The target is an Xcc1710-like domain-containing protein from Pseudomonadota.

Target sequence: MKFTLDADQGVNLIRSYARGEVRIGERVVQSNCIVSADAVITDWSPLRPADLEIEHLEPIFRLEPQVVLLGTGATQLFPARHVRAAFIERGIGLEAMDLGAACRTFNILVQEGRRVAAALFLE

Starting nanobody, numbered sequentially along the chain: QVQLQESGGGLVQPGGSLRLSCAASGDTPSIVAVGWYRQSPGKQRELVATINSRGRTRHVYSVKGRFTISRENAKNAWYLQMNSLKPEDTGVYYCHAYSIRLRESWGQGTQVTVSS

Modelled complex:
Amino acid sequence: MKFTLDADQGVNLIRSYARGEVRIGERVVQSNCIVSADAVITDWSPLRPADLEIEHLEPIFRLEPQVVLLGTGATQLFPARHVRAAFIERGIGLEAMDLGAACRTFNILVQEGRRVAAALFLE
Amino acid sequence: QVQLQESGGGLVQPGGSLRLSCAASGDTPSIVAVGWYRQSPGKQRELVATINSRGRTRHVYSVKGRFTISRENAKNAWYLQMNSLKPEDTGVYYCHAYSIRLRESWGQGTQVTVSS
């Protein structure tokens, strides 16, 4: 039996994505979530991108990301100014995009060794 | 803008092999990573493998040891060597290019069918 299952050992990889579901490694997630190289947070309360408030960002900031990908569901939506300002204040890059783009971008950035977090709205 | 053209799909028996090719044209210097995705009927499109501009590869567990993504040296072509094919590998295989400034390009897909 192999000691590890993949050459990228212990690093999260978003294997597939669809409306209402993402697969991270072998884990199926059916709620809005935050994903990093080594964490998956499924207890994340905002229902839609427009519902984001400062208190929802704390789980993201605790991951200490260099860049955050905001996957806004079926289409790209831009977060409110106060949300964007919180990222600017902390020197954290923020990129909003649809869910699929966020998942694919996450996989690329993790492969490059970047400290990335994806905050995903599954819509 | 990057254009991608896949080729090499087909019908093959279980245990067989195929080699998929992806040729890029257009703004090819902007490409930072290429990947293969596949979609079976009734299923979500899923990652198969990626390779970055430095040659580092990642393969999903279900294909590790059977599939190998690679890049043709000094050319804008990428390959997916598929060995020990199984019926569950059946699907449309898409080449995906990721470029600077968060730009993506997709090919039209090539059908792979594994059946006895």
């Amino acid at each position: 039996m192999k000691f590890t299952l993949d050459a990228d050992q212990g690093v999260n990889l978003i294997r597939s994505y669809a409306r209402g579901e993402v697969r991270i490694g072998e884990r199926v997630v059916q709620s809005n979530c935050i994903v990093s190289a080594d964490a998956v947070i499924t207890d994340w309360s905002p229902l839609r991108p427009a519902d984001l408030e400062i208190e929802h960002l704390e789980p993201i900031f605790r991951l200490e990301p260099q860049v955050v990908l905001l996957g806004t569901g079926a289409t790209q939506l831009f977060p409110a100014r106060h949300v964007r300002a919180a990222f600017i204040e902390r020197g954290i890059g923020l990129e909003a995009m649809d869910l699929g783009a966020a998942c694919r971008t996450f996989n690329i950035l993790v492969q490059e060794g970047r400290r990335v977090a994806a905050a995903l709205f599954l819509e | 803008q990057v254009q991608l053209q896949e080729s090499g799909g087909g019908l093959v028996q279980p245990g067989g092999s195929l080699r998929l090719s992806c040729a890029a044209s257009g703004d090819t210097p902007s490409i930072v990573a290429v990947g293969w995705y596949r979609q079976s009927p009734g299923k979500q499109r899923e990652l198969v493998a990626t390779i970055n501009s430095r040659g580092r590869t990642r393969h999903v567990y279900s294909v590790k040891g059977r599939f190998t993504i690679s890049r043709e040296n000094a050319k804008n072509a990428w390959y997916l060597q598929m060995n020990s094919l199984k019926p569950e590998d059946t699907g449309v295989y898409y080449c995906h290019a990721y470029s600077i400034r968060l730009r993506e390009s997709w090919g039209q897909g090539t059908q792979v069918t594994v059946s006895s």

All structures and binding outcomes here are computed predictions, and none has been measured in an experiment.

## Mutant 1

Problem: In the binder's CDR3, Y98 hydrogen-bonds to target T105 and rests against T105 and I108, while E104 forms a salt bridge with target R104. What do Y98→F and E104→D do together?

Solution: The mutant is expected to be a far weaker binder, and no reliable complex emerges. Losing the hydroxyl and shortening the acid may each break a polar link, but their effects cannot be separated.

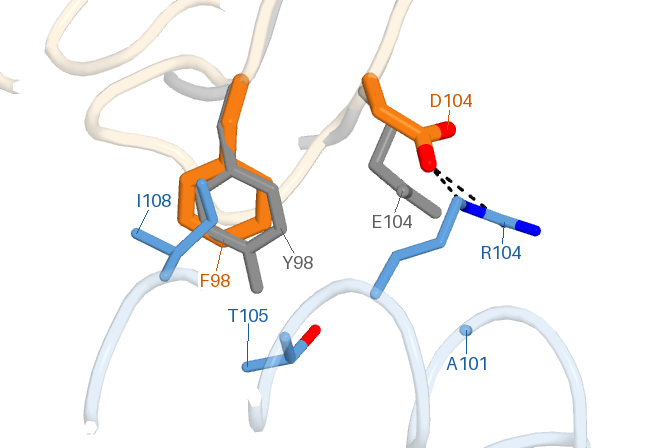
Y98→F and E104→D near target R104, T105 and I108, with old side chains in gray, new ones in orange and target residues in blue. Here and below, any dashes link polar atoms that lie close in one sampled model; the text follows the consensus of the predictions, so the two can differ.

## Mutant 2

Problem: Binder A33 in CDR1 touches target I108, and R58 in CDR2 lies against target D8, L13 and Q111. How does the pair A33→I and R58→Y fare?

Solution: A much weaker binder is expected, with no trustworthy placement on the target. Either added bulk at 33 or the loss of a flexible, positive side chain at 58 could be responsible.

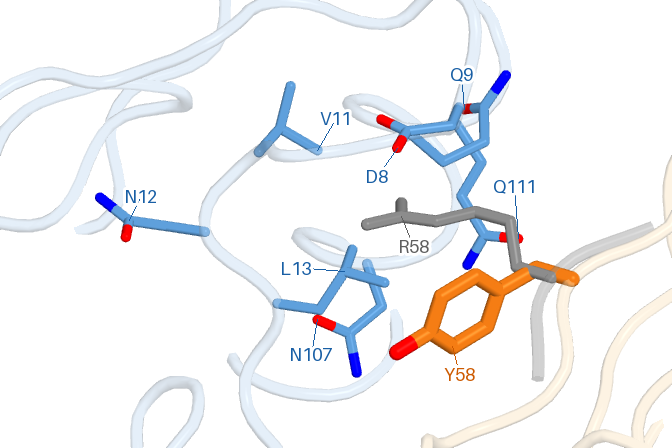
R58→Y near target D8, V11, L13 and Q111.

## Mutant 3

Problem: Binder E104 both packs against and pairs with target R104. What follows from E104→R?

Solution: This is expected to be a far weaker binder, and its position on the target is uncertain. The swap probably turns an attraction into repulsion between two arginines.

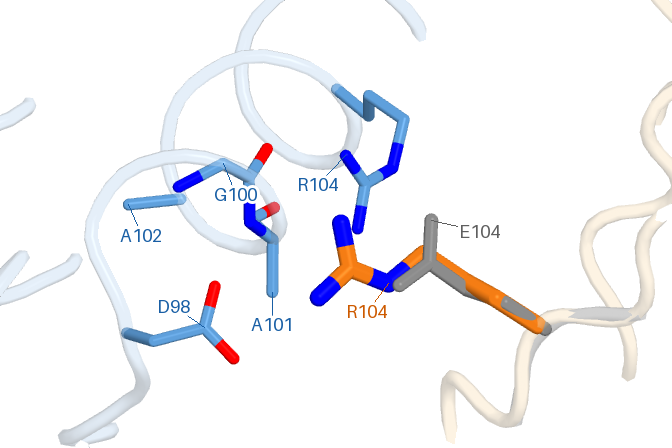
E104→R, overlaid on the earlier design's pose, near target D98, A101 and R104.

## Mutant 4

Problem: N52 in the binder's CDR2 hydrogen-bonds to target E112, and binder E104 pairs with target R104. What happens with N52→M and E104→D?

Solution: Predicted binding falls sharply, leaving no dependable complex. Methionine cannot supply asparagine's hydrogen bond, and aspartate has less reach than glutamate. E104→D has now appeared in two much weaker mutants, though never alone.

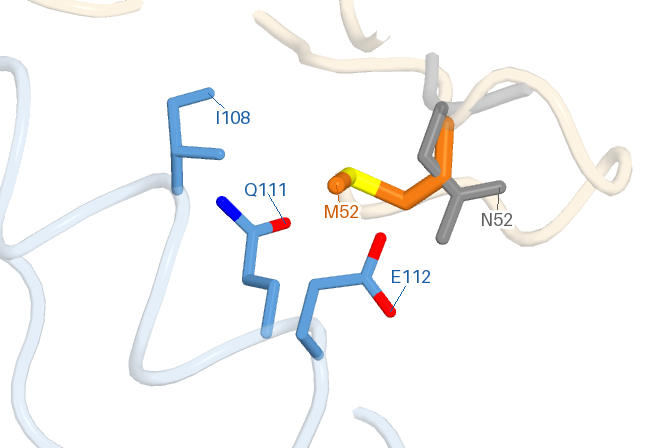
N52→M near target I108, Q111 and E112.

## Mutant 5

Problem: R56 in the binder's CDR2 makes a backbone hydrogen bond with target Q111. Does R56→L change anything?

Solution: Binding is expected to stay about the same, so the starting design is kept. L56 retains the hydrogen bond and adds packing against Q111. A link made through the backbone probably depends little on the side chain.

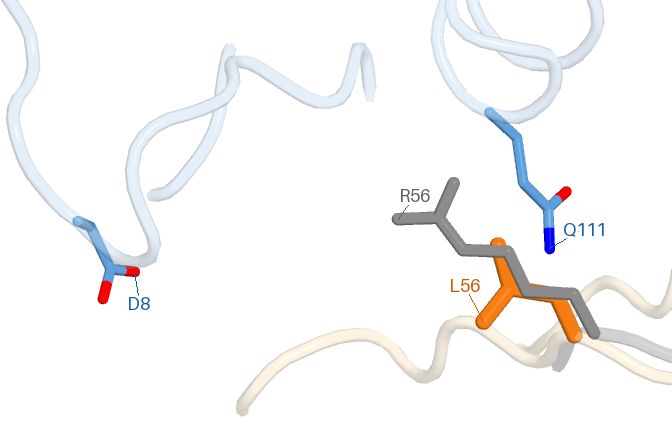
R56→L near target D8 and Q111.

## Mutant 6

Problem: Binder N52 offers a hydrogen bond to target E112. What is the effect of N52→D alone?

Solution: The prediction is a far weaker binder that cannot be placed with confidence. Aspartate is nearly the same shape as asparagine, so the likely cause is a negative charge replacing a hydrogen-bond donor beside the acidic E112.

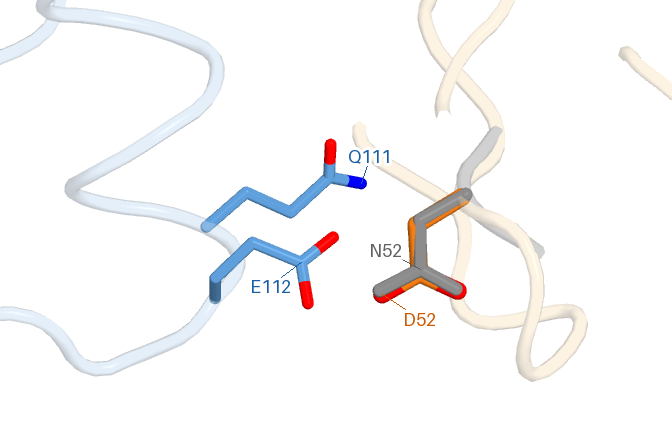
N52→D, overlaid on the earlier design's pose, near target Q111 and E112.

## Mutant 7

Problem: T50 in the binder's CDR2 hydrogen-bonds to target Q111. How does T50→I compare?

Solution: It is expected to be a stronger binder and becomes the best design so far. I50 packs against target N107 and Q111, suggesting that nonpolar contact with this helix is worth more than the hydrogen bond. Elsewhere, binder S62 gains a hydrogen bond to target R15, binder R38 comes near that same positive charge, and binder E104 loses its packing against target R104.

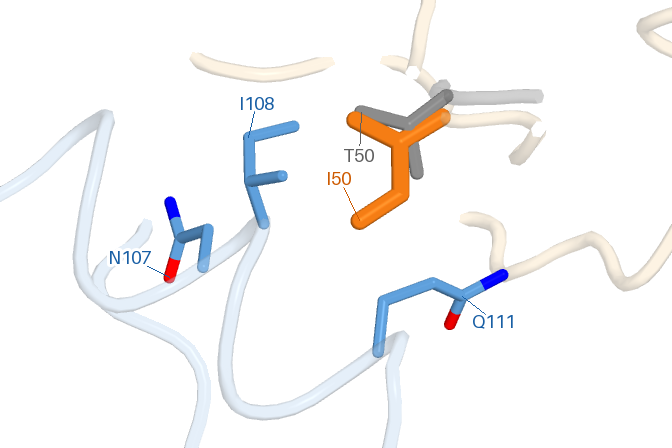
T50→I near target N107, I108 and Q111.

## Mutant 8

Problem: Binder I50 now sits against target N107 and Q111, while its neighbor I51 only grazes Q111. What do I50→P and I51→T bring?

Solution: A far weaker binder is expected, with no credible bound arrangement. Proline may distort the strand, and threonine may support the binder's fold less well than isoleucine. Neither swap is tested alone.

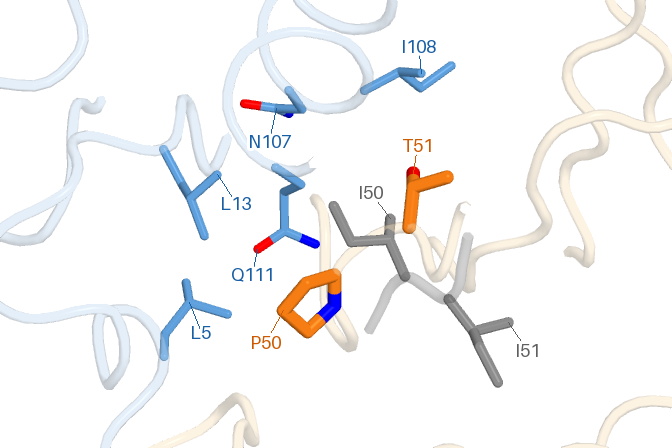
I50→P and I51→T near target N107, I108 and Q111.

## Mutant 9

Problem: H96 in the binder's CDR3 lies against target R104. What does H96→E do?

Solution: The mutant is expected to be a much weaker binder, and no reliable complex forms in the prediction. Although glutamate could pair with arginine, this position may need the flat ring for packing. A second acid near binder E104 may also be unfavorable.

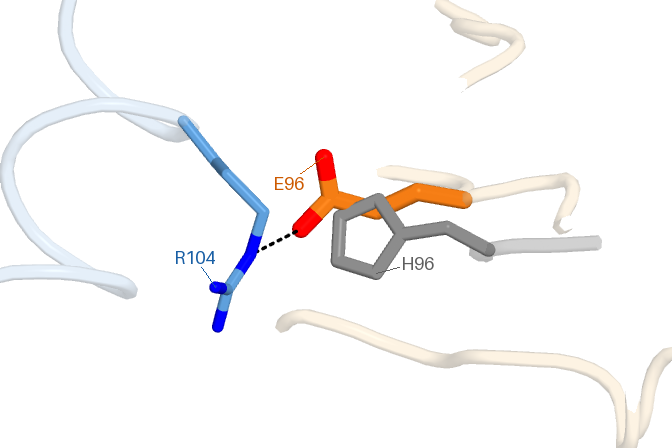
H96→E beside target R104.

## Mutant 10

Problem: V32 in the binder's CDR1 just brushes target E112. What comes of V32→D?

Solution: Predicted binding is essentially unchanged, and the swap is not kept. D32 also makes only slight contact with E112, so its charge probably stays far enough away to matter little.

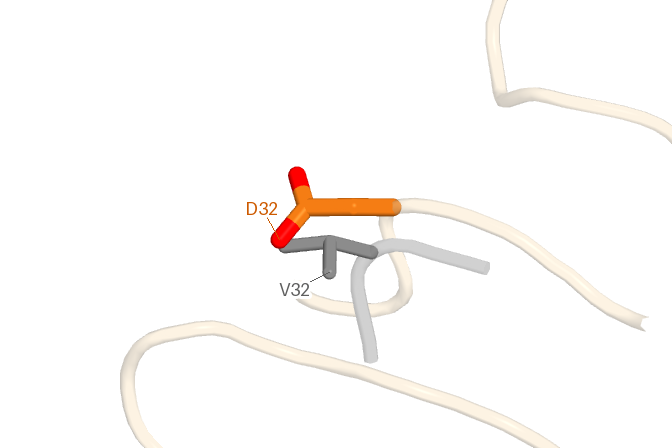
V32→D, with no target residue close enough to be drawn.

## Mutant 11

Problem: L102 in the binder's CDR3 rests against target E95. How does L102→H fare?

Solution: A stronger binder is expected, and H102 joins I50 in the best design so far. The histidine touches both E95 and target M97, and a polar ring may suit an acidic neighbor better than leucine does. Binder S62 loses its hydrogen bond to target R15, while binder R38 is no longer close to that like charge.

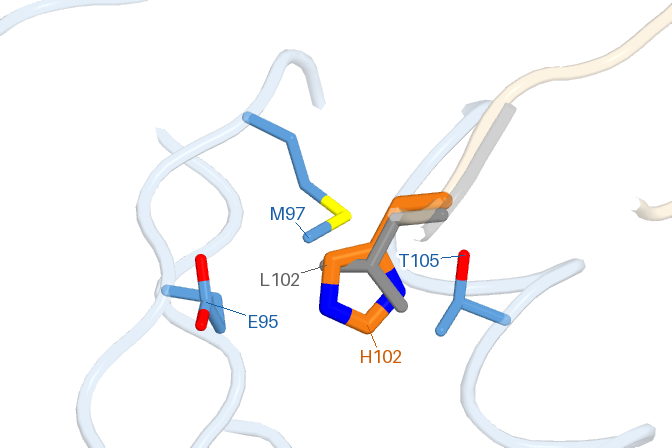
L102→H near target E95, M97 and T105.

## Mutant 12

Problem: Binder V32 still has only marginal contact with target E112. What happens with V32→Y?

Solution: This one is expected to be a weaker binder, so valine stays. Y32 packs against target I108 and E112, and the added contact does not explain the decline. The large ring may fit awkwardly against the helix.

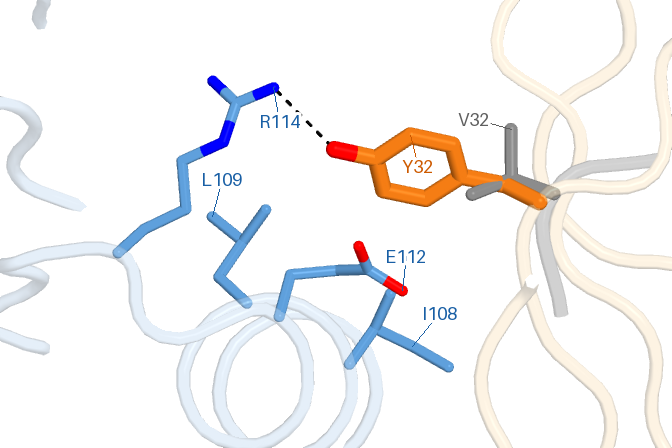
V32→Y near target I108, L109, E112 and R114.

## Mutant 13

Problem: Binder A33 sits against target I108. What does A33→I do on its own?

Solution: It is expected to be a far weaker binder. I33 reaches target I108, Q111 and E112, and binder R38, E46 and S62 come close to target R15. However, binder R56, Y98 and H102 lose their packing against target Q111, T105 and E95, respectively. The larger side chain seems to shift the binder out of a close fit.

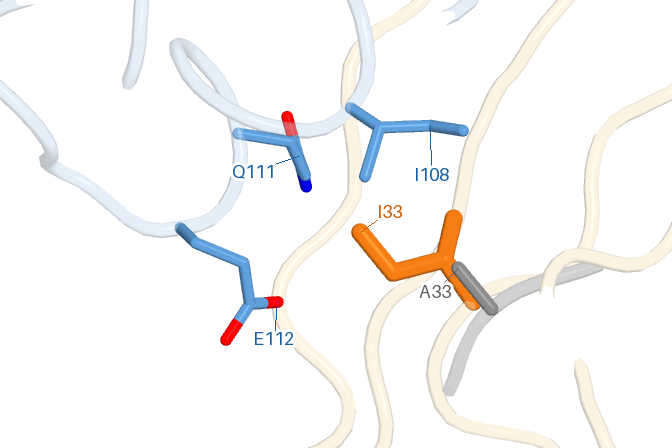
A33→I near target I108, Q111 and E112.

## Mutant 14

Problem: In the best design so far, binder I50 packs against target N107. What is the result of I50→S?

Solution: Expected binding is much weaker. S50 makes no consistent contact with the target, and binder R56 loses its packing against target Q111. Serine is probably too small to fill this space, in keeping with the advantage of isoleucine over threonine.

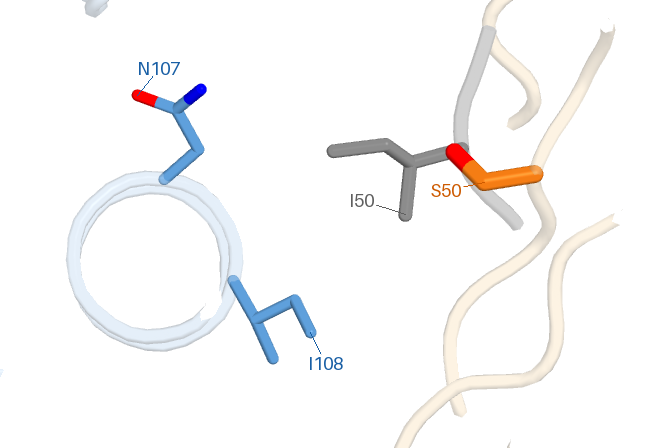
I50→S near target N107 and I108.

## Mutant 15

Problem: Binder A33 contacts target I108, while T57 in CDR2 scarcely reaches target Q111. How do A33→Y and T57→M perform together?

Solution: The pair is expected to give a far weaker binder. Y33 still touches I108, and M57 lies along target F3, T4, L5 and D6, with a backbone-to-backbone hydrogen bond to A7. Binder R58 loses a hydrogen bond to target Q111, and binder H102 leaves target E95. Crowding at 33 would fit the A33→I result, although M57 may contribute.

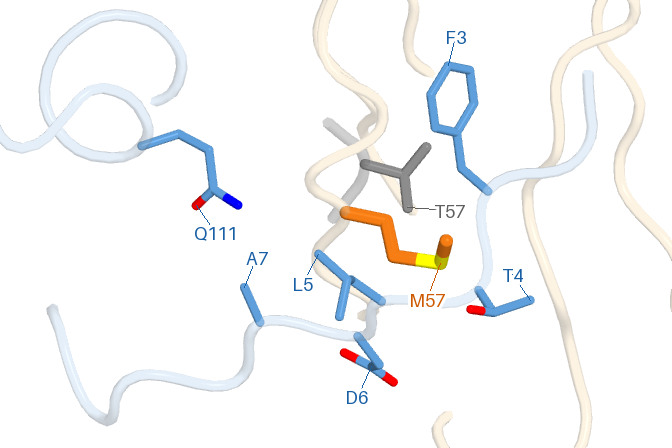
T57→M near target F3, T4, L5, D6 and A7.

## Mutant 16

Problem: Binder V32 lightly touches target E112, while binder N52 packs against it and hydrogen-bonds to it. What follows from V32→L and N52→G?

Solution: The mutant is expected to be a stronger binder and becomes the best design so far. L32 packs against E112, while G52 only skims Q111 and E112. Binder S53 now hydrogen-bonds to E112 through both backbone and side chain, and binder Y37 gains a hydrogen bond to target N107. Binder R56 and H102 lose their packing against target Q111 and E95. Glycine may make room for S53 to take over asparagine's role, which methionine and aspartate might not allow, but neither swap can be credited alone.

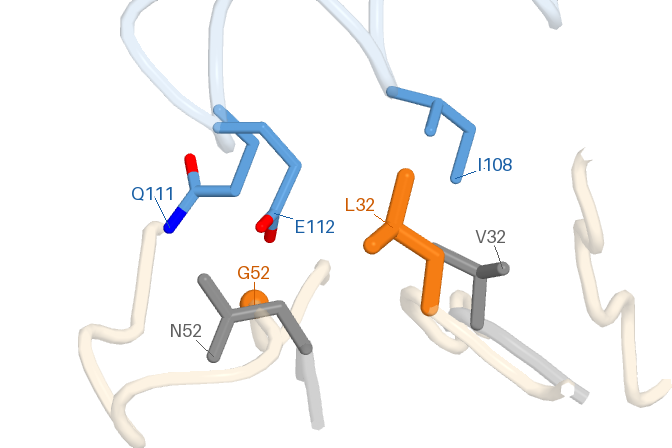
V32→L and N52→G near target I108, Q111 and E112.

## What this target wants

The best design overall carries V32→L, T50→I, N52→G and L102→H. It is expected to be a far stronger binder than the starting nanobody, and its interface is predicted with confidence.

Final sequence: QVQLQESGGGLVQPGGSLRLSCAASGDTPSILAVGWYRQSPGKQRELVAIIGSRGRTRHVYSVKGRFTISRENAKNAWYLQMNSLKPEDTGVYYCHAYSIRHRESWGQGTQVTVSS

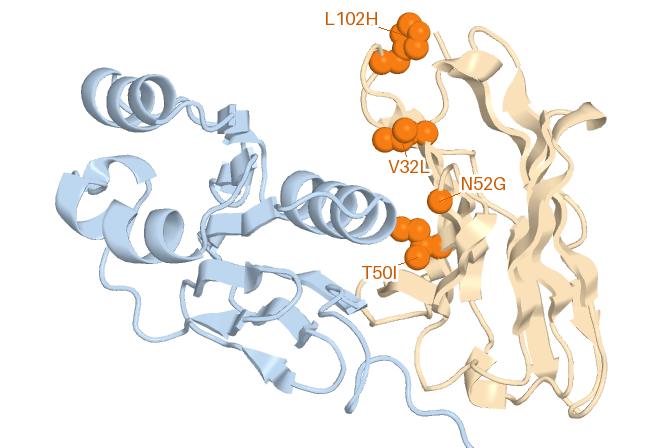
The final complex, with the target in pale blue, the binder in pale orange and the side chains that differ from the start as orange spheres.

The predictions favor a close fit along the target's helical stretch from R104 to E112. Target R104 is met by the binder's rings at Y37, H96 and W106 and by the acid E104. Binder Y98 covers target T105 and I108, the small A33 fits against I108, and the nonpolar I50 spans N107, I108 and Q111. At target E112, the favored arrangement combines binder L32 and G52 with hydrogen bonds from S53.

Binder R58 contacts target V11, L13 and Q111, and the framework holds target R15 through a backbone hydrogen bond from L47, a salt bridge from E46 and a hydrogen bond from S62. Histidine is favored over leucine at binder position 102, although in the final complex it is binder R103 that pairs with target E95. Position 56 tolerates leucine, with its backbone hydrogen bond intact.

The predictions argue against extra bulk at binder position 33, tyrosine at 32, serine at 50, an acid at 52 or 96, and a positive charge at 104. Additional contacts are favored only when the rest of the interface still fits.